# Shaping a nanobody against a Selenomonas DUF2922 protein

Our target is a DUF2922 domain-containing protein from Selenomonas: MAKALKMVFKLSDTQTATVSLADPKAGLTKAEAEAVMTDMIAKNALVVKGVNPKAIKAVYIRSSEDQELA

Our binder starts as this nanobody: EVQLVESGGGLVQPGRSLTLSCAASGFTVSTSNMGWYRQAPGKQRELVALIIGSYTHYADSVKGRFTISRDNAKNSIYLQMNSLRPEDTALYYCAKLELYADDDGVPGEGYWGQGTQVTVSS

Predicted starting complex, target first:
């Protein structure tokens, strides 16, 4: 089962930017993830379409699994 | 076409240093989110280092020992690994991370190199 951390940032009222990180550590908390996202915002780490994201929109872990058909 | 080619791995003694390189083609490293992952035998692949713009982040197990950097002139990223330990033994992968997509940008569906082996042993 593959897991990815989805860090969703607000770009504007209608646009978002998502950073996806594979294989997040076990037991990662929302607080830990939001601390990283807040730090990225404070440091203007992301530039998307010429703007720096100003706010967190969402953060979650997505789990996925491929099943080969017989 | 996007390609990532890792190099610089090898067998080293504990306490020594290595520099891994990842040469990218088909996209511009300076405007991309990049990372290093590693996978030891029998373990899940784990994030080692992340670089987004000027922001860097490291796994707790490598903080203070490893440094990720960009070389925009060579369209490459590096991983400087100091004070290597046997537990750093792994296959190290360079990855281009997904940004600006609501789609599932799982690294397995992003771009990965074939990896370079680092073995730390006496």
């Amino acid at each position: 089962m593959a897991k990815a951390l989805k860090m969703v940032f607000k770009l504007s009222d209608t646009q978002t930017a998502t950073v996806s990180l594979a294989d997040p550590k076990a037991g990662l908390t929302k607080a830990e993830a939001e601390a990283v996202m807040t730090d990225m915002i404070a440091k203007n780490a992301l530039v998307v379409k010429g703007v720096n994201p100003k706010a967190i929109k969402a953060v979650y872990i997505r789990s996925s699994e491929d099943q080969e058909l017989a | 076409e996007v390609q990532l080619v890792e190099s610089g791995g090898g067998l080293v003694q504990p306490g020594r240093s290595l520099t891994l390189s990842c040469a990218a083609s088909g996209f511009t490293v300076s405007t991309s989110n990049m990372g290093w992952y590693r996978q030891a035998p029998g373990k899940q692949r784990e994030l080692v280092a992340l670089i987004i713009g000027s922001y860097t982040h490291y796994a707790d197990s490598v903080k203070g020992r490893f440094t990720i950097s960009r070389d925009n002139a060579k369209n490459s990223i590096y991983l400087q690994m100091n004070s290597l330990r046997p537990e750093d033994t792994a296959l190290y992968y360079c990855a281009k991370l997904e940004l600006y997509a609501d789609d599932d940008g799982v690294p397995g569906e992003g771009y990965w190199g074939q990896g370079t082996q680092v073995t730390v042993s006496s």

The site has a helical part, with target residues Val36, Asp39, Met40 and Lys43, and a strand running from Thr16 to Ala22. The target's Lys6 and Arg62 also lie in strands, while its loops supply Thr14, Gln15, Asp23, Ala45, Leu46, Val48 and Lys49.

Every edit is in one of the binder's three variable loops, CDR1, CDR2 or CDR3, and numbering is sequential along each chain, with no antibody scheme. The structures and binding effects you will meet are computed estimates, and it would take experiments to confirm them. Our first running best is the starting design, which has no reliable placement on the target.

## The long CDR3 loop

After glutamate 98 to threonine and glycine 105 to isoleucine, both in CDR3, the binder is predicted to fare about as before. Neither version settles into a dependable pose, so we have no contacts to compare. We keep the starting design.

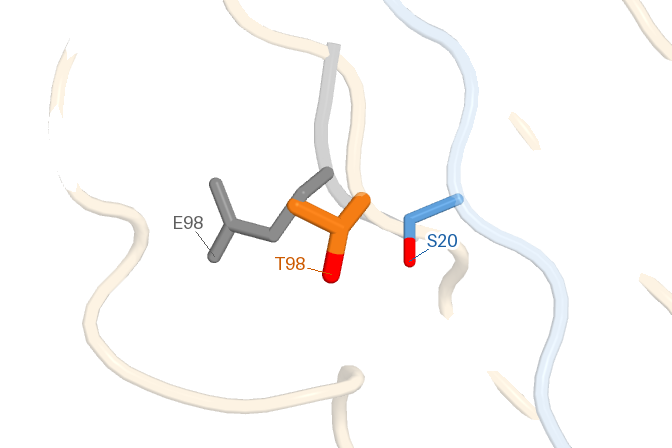
Glutamate 98 to threonine near target Ser20, with the old side chain gray, the new one orange and the target blue, as in all close-ups. In every panel, a dashed line is a polar contact in that particular model; a bond that most other predictions lack is treated as absent in the text.

Proline 107 to aspartate, in CDR3, gets a computed call of far better. A pose now emerges, yet Asp107 makes no lasting contact with the target, so its contacts do not explain the gain. Proline restricts the backbone, and replacing it may let the loop take a more suitable shape. This candidate becomes the running best.

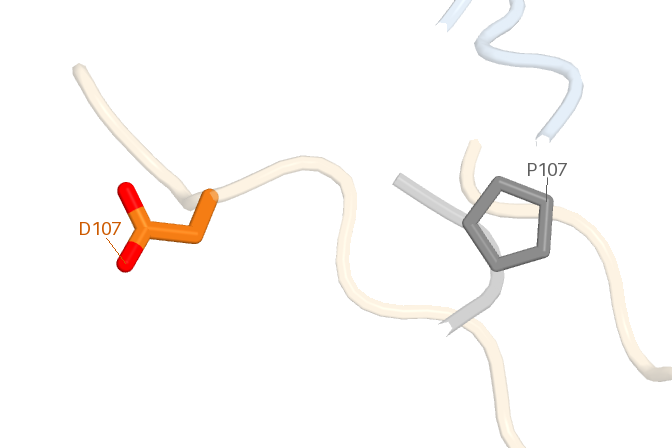
Proline 107 to aspartate, with the old binder laid onto the new pose and no target residue near enough to draw.

## The helical patch and the Arg62 flank

Consider isoleucine 52 to tyrosine with tyrosine 55 to histidine, a CDR2 pair expected to worsen binding greatly. In the running best, Ile52 rests against target Met40, Ala45 and Leu46, while Tyr55 covers target Val36, Asp39, Met40, Lys43 and Ala45. The candidate cannot be placed reliably. Crowding at 52 or a smaller, more polar ring at 55 could spoil this largely nonpolar fit, and we keep neither edit.

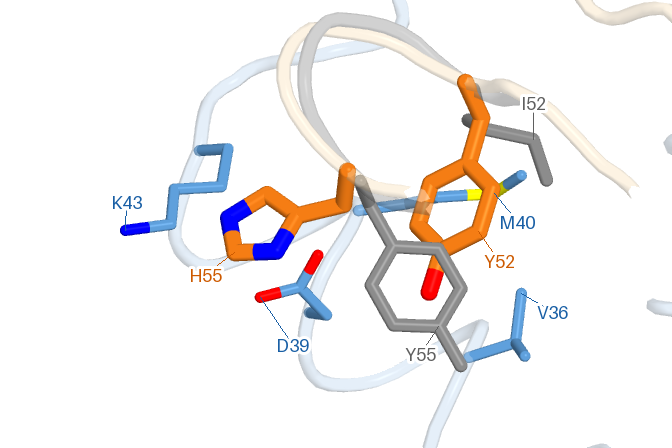
Tyrosine 55 to histidine and isoleucine 52 to tyrosine, overlaid beside target Val36, Asp39, Met40 and Lys43.

Introduced into CDR3, valine 106 to threonine gives a predicted affinity that is roughly conserved. Valine has no steady partner, whereas Thr106 hydrogen-bonds through its backbone to target Arg62. Elsewhere, the binder's Tyr55 loses its packing against target Lys43, which may offset the new bond. The running best stands.

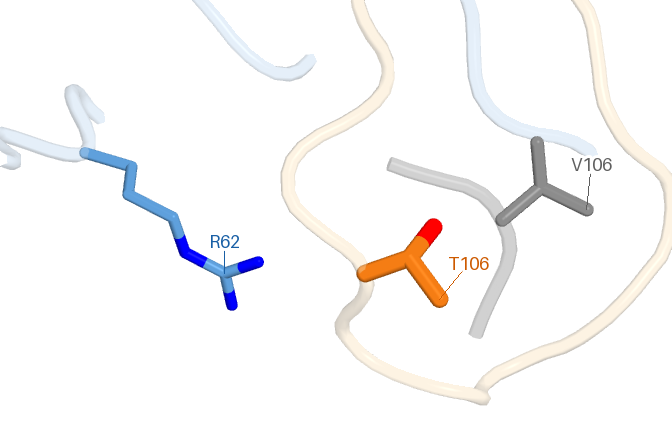
Valine 106 to threonine, overlaid beside target Arg62.

## CDR1 and target Leu46

The asparagine 33 to glutamine variant, in CDR1, shows improved binding in the prediction. Asn33 only grazes target Leu46, while glutamine, one methylene longer, packs against it. The binder's Ser54 also gains a hydrogen bond to the backbone of target Lys43, and its Asp107 settles against target Arg62. The added reach plausibly helps seat the whole binder, and we carry Gln33 forward.

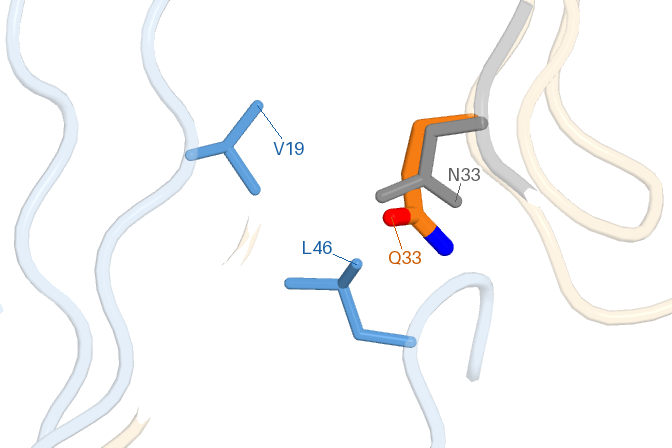
Asparagine 33 to glutamine, with target Val19 and Leu46.

## Across CDR2 and CDR3

When serine 54 to phenylalanine in CDR2 and aspartate 107 to tyrosine in CDR3 are introduced, the modelled complex is far weaker. Phe54 gives up the hydrogen bond to target Lys43 and finds no stable partner. Asp107 by now forms salt bridges with target Lys6 and Arg62; tyrosine instead lies against target Val48 and Lys49. The binder's Glu98 picks up target Lys6, but its Asp102 loses a salt bridge to target Lys49. Either edit could be responsible, and both are dropped.

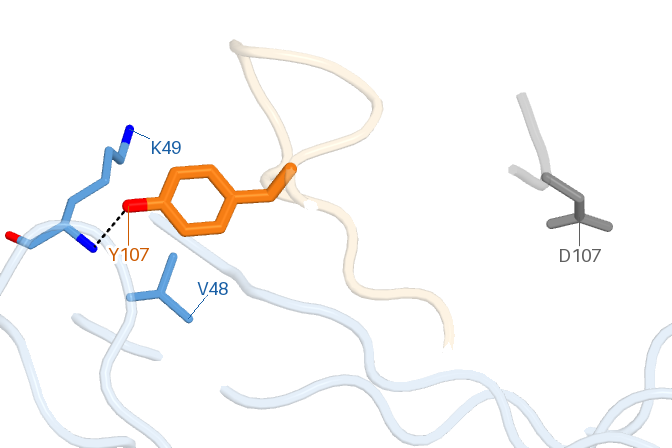
Aspartate 107 to tyrosine, overlaid beside target Val48 and Lys49.

After tyrosine 55 to glutamate in CDR2 and aspartate 102 to asparagine in CDR3, the binder is expected to bind far more loosely. Its pose becomes uncertain. Glutamate replaces a broad ring with a negative charge near target Asp39, a likely mismatch. Asp102 contacts target Gln15, Thr16 and Lys49, and although asparagine can hydrogen-bond, it cannot form the salt bridge to that lysine. We cannot separate these effects, and we keep neither edit.

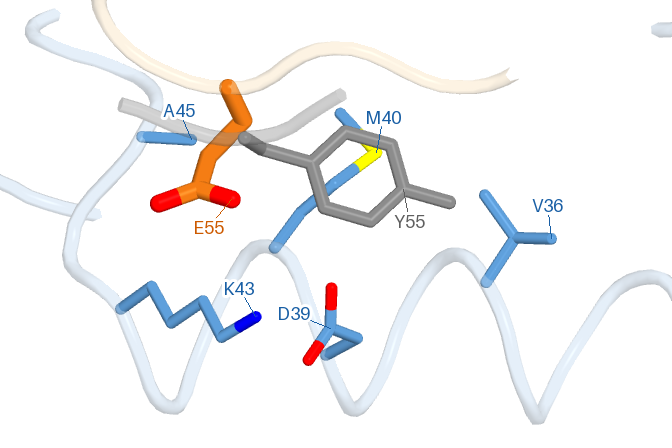
Tyrosine 55 to glutamate, with target Val36, Asp39, Met40, Lys43 and Ala45.

For isoleucine 52 to phenylalanine in CDR2 with alanine 101 to isoleucine in CDR3, the predicted call is far worse. Phe52 keeps target Met40 and Ala45 but trades Leu46 for Val19. Ile101 packs against target Ala17, which alanine only brushes. Meanwhile, the binder's Gln33, Ser54 and Tyr55 lose their contacts with target Leu46, Lys43 and Val36, respectively. The added bulk seems to unseat the neighbors, so the running best stays.

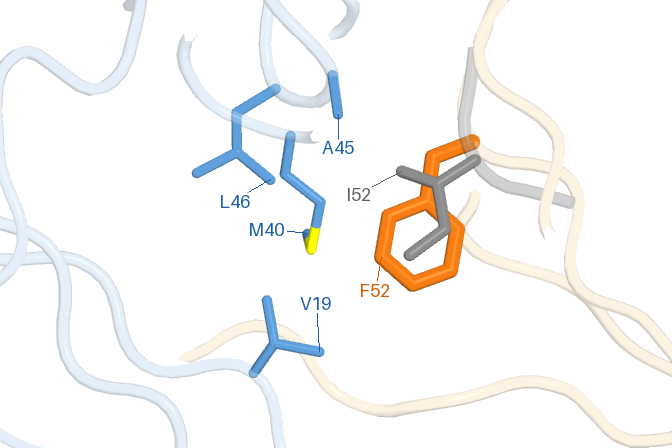
Isoleucine 52 to phenylalanine, with target Val19, Met40, Ala45 and Leu46.

Consider serine 54 to arginine in CDR2 with leucine 99 to histidine in CDR3, which together sharply worsen predicted binding. Arg54 bonds to the target backbone at Asn44 instead of Lys43. Leu99 nestles among target Val19, Leu46 and Val48, whereas histidine only skims that area. A polar ring probably suits those greasy side chains poorly, though arginine may share the blame. Despite a new backbone hydrogen bond from binder Asp103 to target Thr18, we leave this candidate behind.

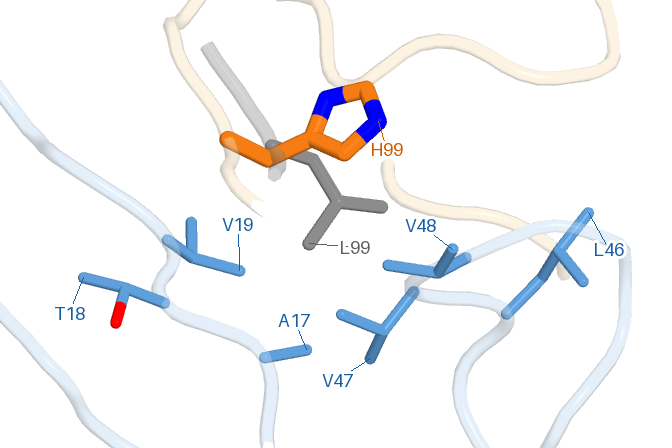
Leucine 99 to histidine, with target residues including Val19, Leu46 and Val48.

## The target strand and Lys49

Introduced into CDR3, glutamate 98 to glutamine and alanine 101 to aspartate give a computed affinity that is improved. Position 98 keeps its backbone pairing with target Ser20. Where alanine makes only glancing contact, Asp101 packs against target Ala17 and Val48 and forms a salt bridge with Lys49.

The binder's acidic neighbors rearrange too: Asp103 pairs with target Lys49, while Asp102 leaves it and gains a hydrogen bond to target Thr16. Binder Ile52 and Asp107 lose their packing on target Leu46 and Arg62, respectively. Better charge pairing around the lysine is an attractive explanation, but neither edit is tested alone. Both enter the running best.

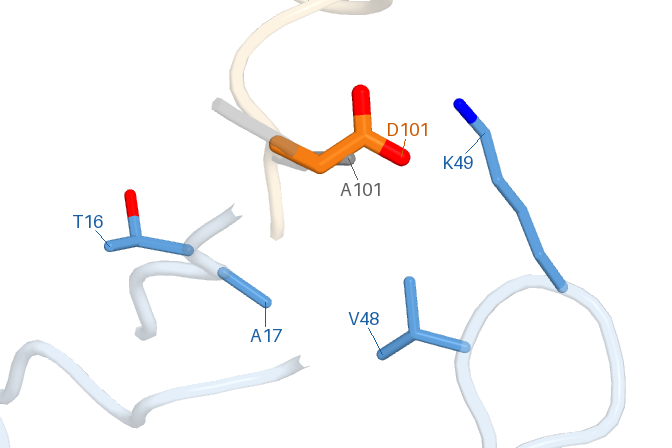
Alanine 101 to aspartate, with target Thr16, Ala17, Val48 and Lys49.

## The helical patch and the rim

The variant with tyrosine 55 to phenylalanine in CDR2 and aspartate 107 to serine in CDR3 shows essentially unchanged predicted binding. Phe55 covers the same helical residues and adds target Ala45, suggesting that the ring matters more than its hydroxyl. Ser107 loses the salt bridges to target Lys6 and Arg62, and binder Asp102 stops packing on target Gln15. Those bridges may therefore be dispensable, unless phenylalanine compensates. We retain Tyr55 and Asp107.

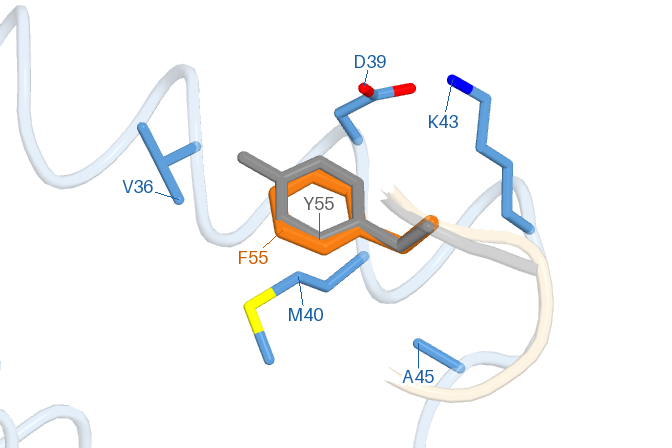
Tyrosine 55 to phenylalanine, with target Val36, Asp39, Met40, Lys43 and Ala45.

When histidine 57 to tyrosine in CDR2 and glycine 110 to glutamine in CDR3 are introduced, the complex is predicted to be tighter. His57 hardly reaches target Val36, but the larger tyrosine rests on it. Gly110 has no regular partner, while glutamine packs against target Ala22 and hydrogen-bonds to its backbone. Each edit appears to extend the interface, so either or both may help. We carry both forward.

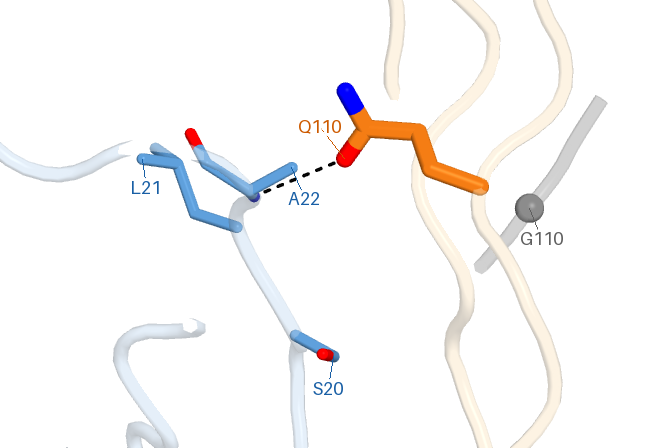
Glycine 110 to glutamine, with target Ser20, Leu21 and Ala22.

## Around target Leu21

After leucine 50 to tyrosine in CDR2 and glutamine 98 to methionine in CDR3, the binder is expected to bind more loosely. Position 50 still touches target Leu21, and position 98 still pairs with the backbone of target Ser20. The differences lie elsewhere: binder Ile52 and Leu99 gain target Leu46, but Gln33 loses it, and binder Leu47 and Ser54 let go of target Leu21 and Lys43. Perhaps the larger ring shifts how the binder sits. Neither edit stays.

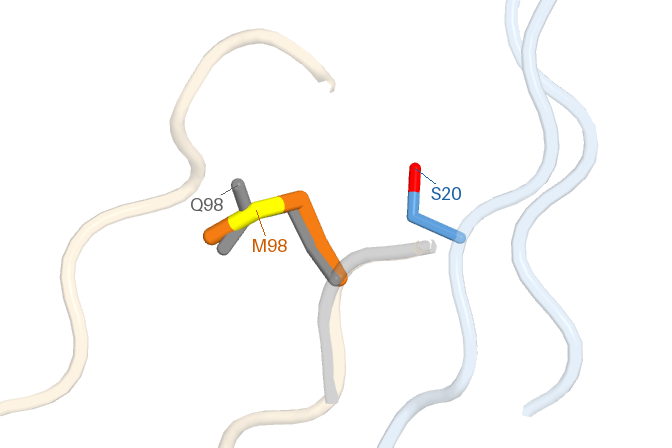
Glutamine 98 to methionine, with target Ser20.

Leucine 97 to phenylalanine with aspartate 101 to proline, both in CDR3, gets a computed call of far worse. Phe97 holds on to target Leu21, but binder Leu47 and Leu50 lose it, as though crowded out. Proline surrenders aspartate's close packing and its salt bridge to target Lys49, and the binder's Ser54 hydrogen bond goes too. New links from binder Asp102 to target Lys49, Asp103 to Thr18 and Ile52 to Leu46 apparently cannot compensate. We discard the pair.

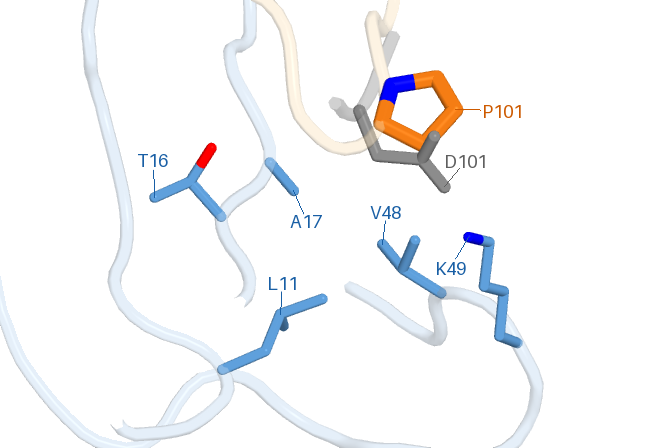
Aspartate 101 to proline, with target Leu11, Thr16, Ala17, Val48 and Lys49.

## Beside target Leu46, Thr16 and Lys43

Consider glutamine 33 to valine in CDR1 with aspartate 102 to threonine in CDR3, which together worsen modelled binding. The shorter valine no longer reaches target Leu46. Thr102 preserves the hydrogen bonds to target Thr16, though not the packing there, and adds a bond to Gln15. Elsewhere, binder Ile52 trades target Met40 for Leu46, binder Leu99 and Tyr55 gain packing, and Leu47 and Ser54 lose their contacts. Lost reach at 33 would fit the earlier comparison with asparagine, but threonine may contribute. We keep the running best.

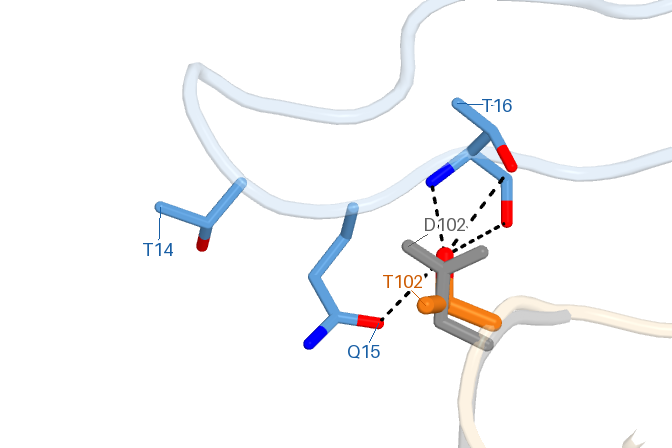
Aspartate 102 to threonine, with target Thr14, Gln15 and Thr16.

Introduced into CDR2, serine 54 to glycine leaves the predicted affinity about where it is. The hydrogen bond to the backbone of target Lys43 gives way to a faint touch. That bond thus seems to be worth little by itself, and its loss in earlier candidates probably accompanies other problems. Serine stays.

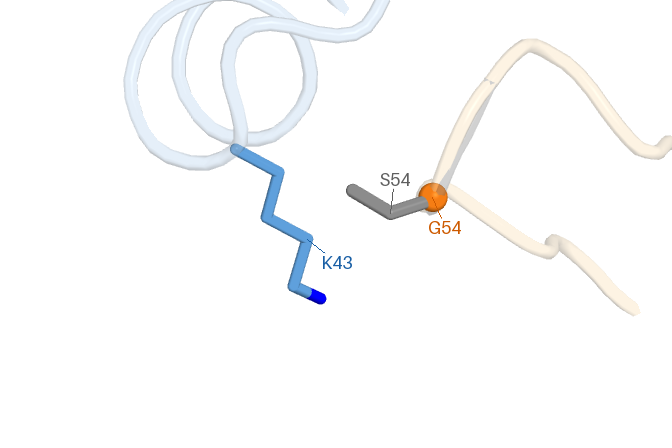
Serine 54 to glycine, with target Lys43.

## The whole interface

The overall best carries asparagine 33 to glutamine, histidine 57 to tyrosine, glutamate 98 to glutamine, alanine 101 to aspartate, proline 107 to aspartate and glycine 110 to glutamine. Its modelled interface is confident, and it is predicted to bind far better than the start.

Here is its sequence: EVQLVESGGGLVQPGRSLTLSCAASGFTVSTSQMGWYRQAPGKQRELVALIIGSYTYYADSVKGRFTISRDNAKNSIYLQMNSLRPEDTALYYCAKLQLYDDDDGVDGEQYWGQGTQVTVSS

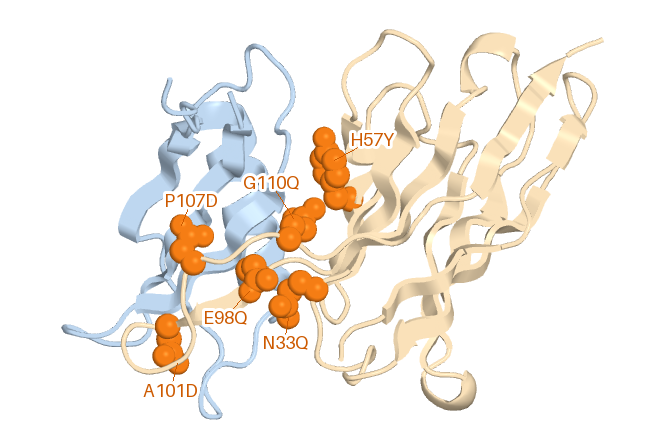
The whole final complex, with the target pale blue, the binder pale orange and the side chains that differ from the start as orange spheres.

So what does this target want? The predictions favor a CDR3 that runs along the target strand, with binder positions 98, 100 and 102 pairing backbone to backbone with target Ser20, Thr18 and Thr16. They favor aspartates at 101 and 103 facing target Lys49, although the gain at 101 comes jointly with Gln98. At 107 they strongly prefer aspartate to proline, yet serine is tolerated alongside Phe55, so backbone freedom may matter more than charge.

On the nonpolar surfaces, they favor tyrosine or phenylalanine at binder position 55 over the helical patch, with isoleucine at 52, leucine at 99 against target Val48, and leucines at 47, 50 and 97 around target Leu21. At the edges they reward reach: glutamine at 33, and tyrosine at 57 together with glutamine at 110. The binder's unedited framework also contributes, with Tyr37 and Trp112 on target Ala22 and Arg45 paired with target Asp23.

The predictions disfavor candidates with aromatic bulk at 50, 52 or 97, large side chains at 54, histidine or glutamate at 55, histidine at 99, isoleucine or proline at 101, or valine at 33. Those warnings all come from paired edits, so hold each one loosely. Together they suggest preserving the snug nonpolar core and adding contacts around its rim.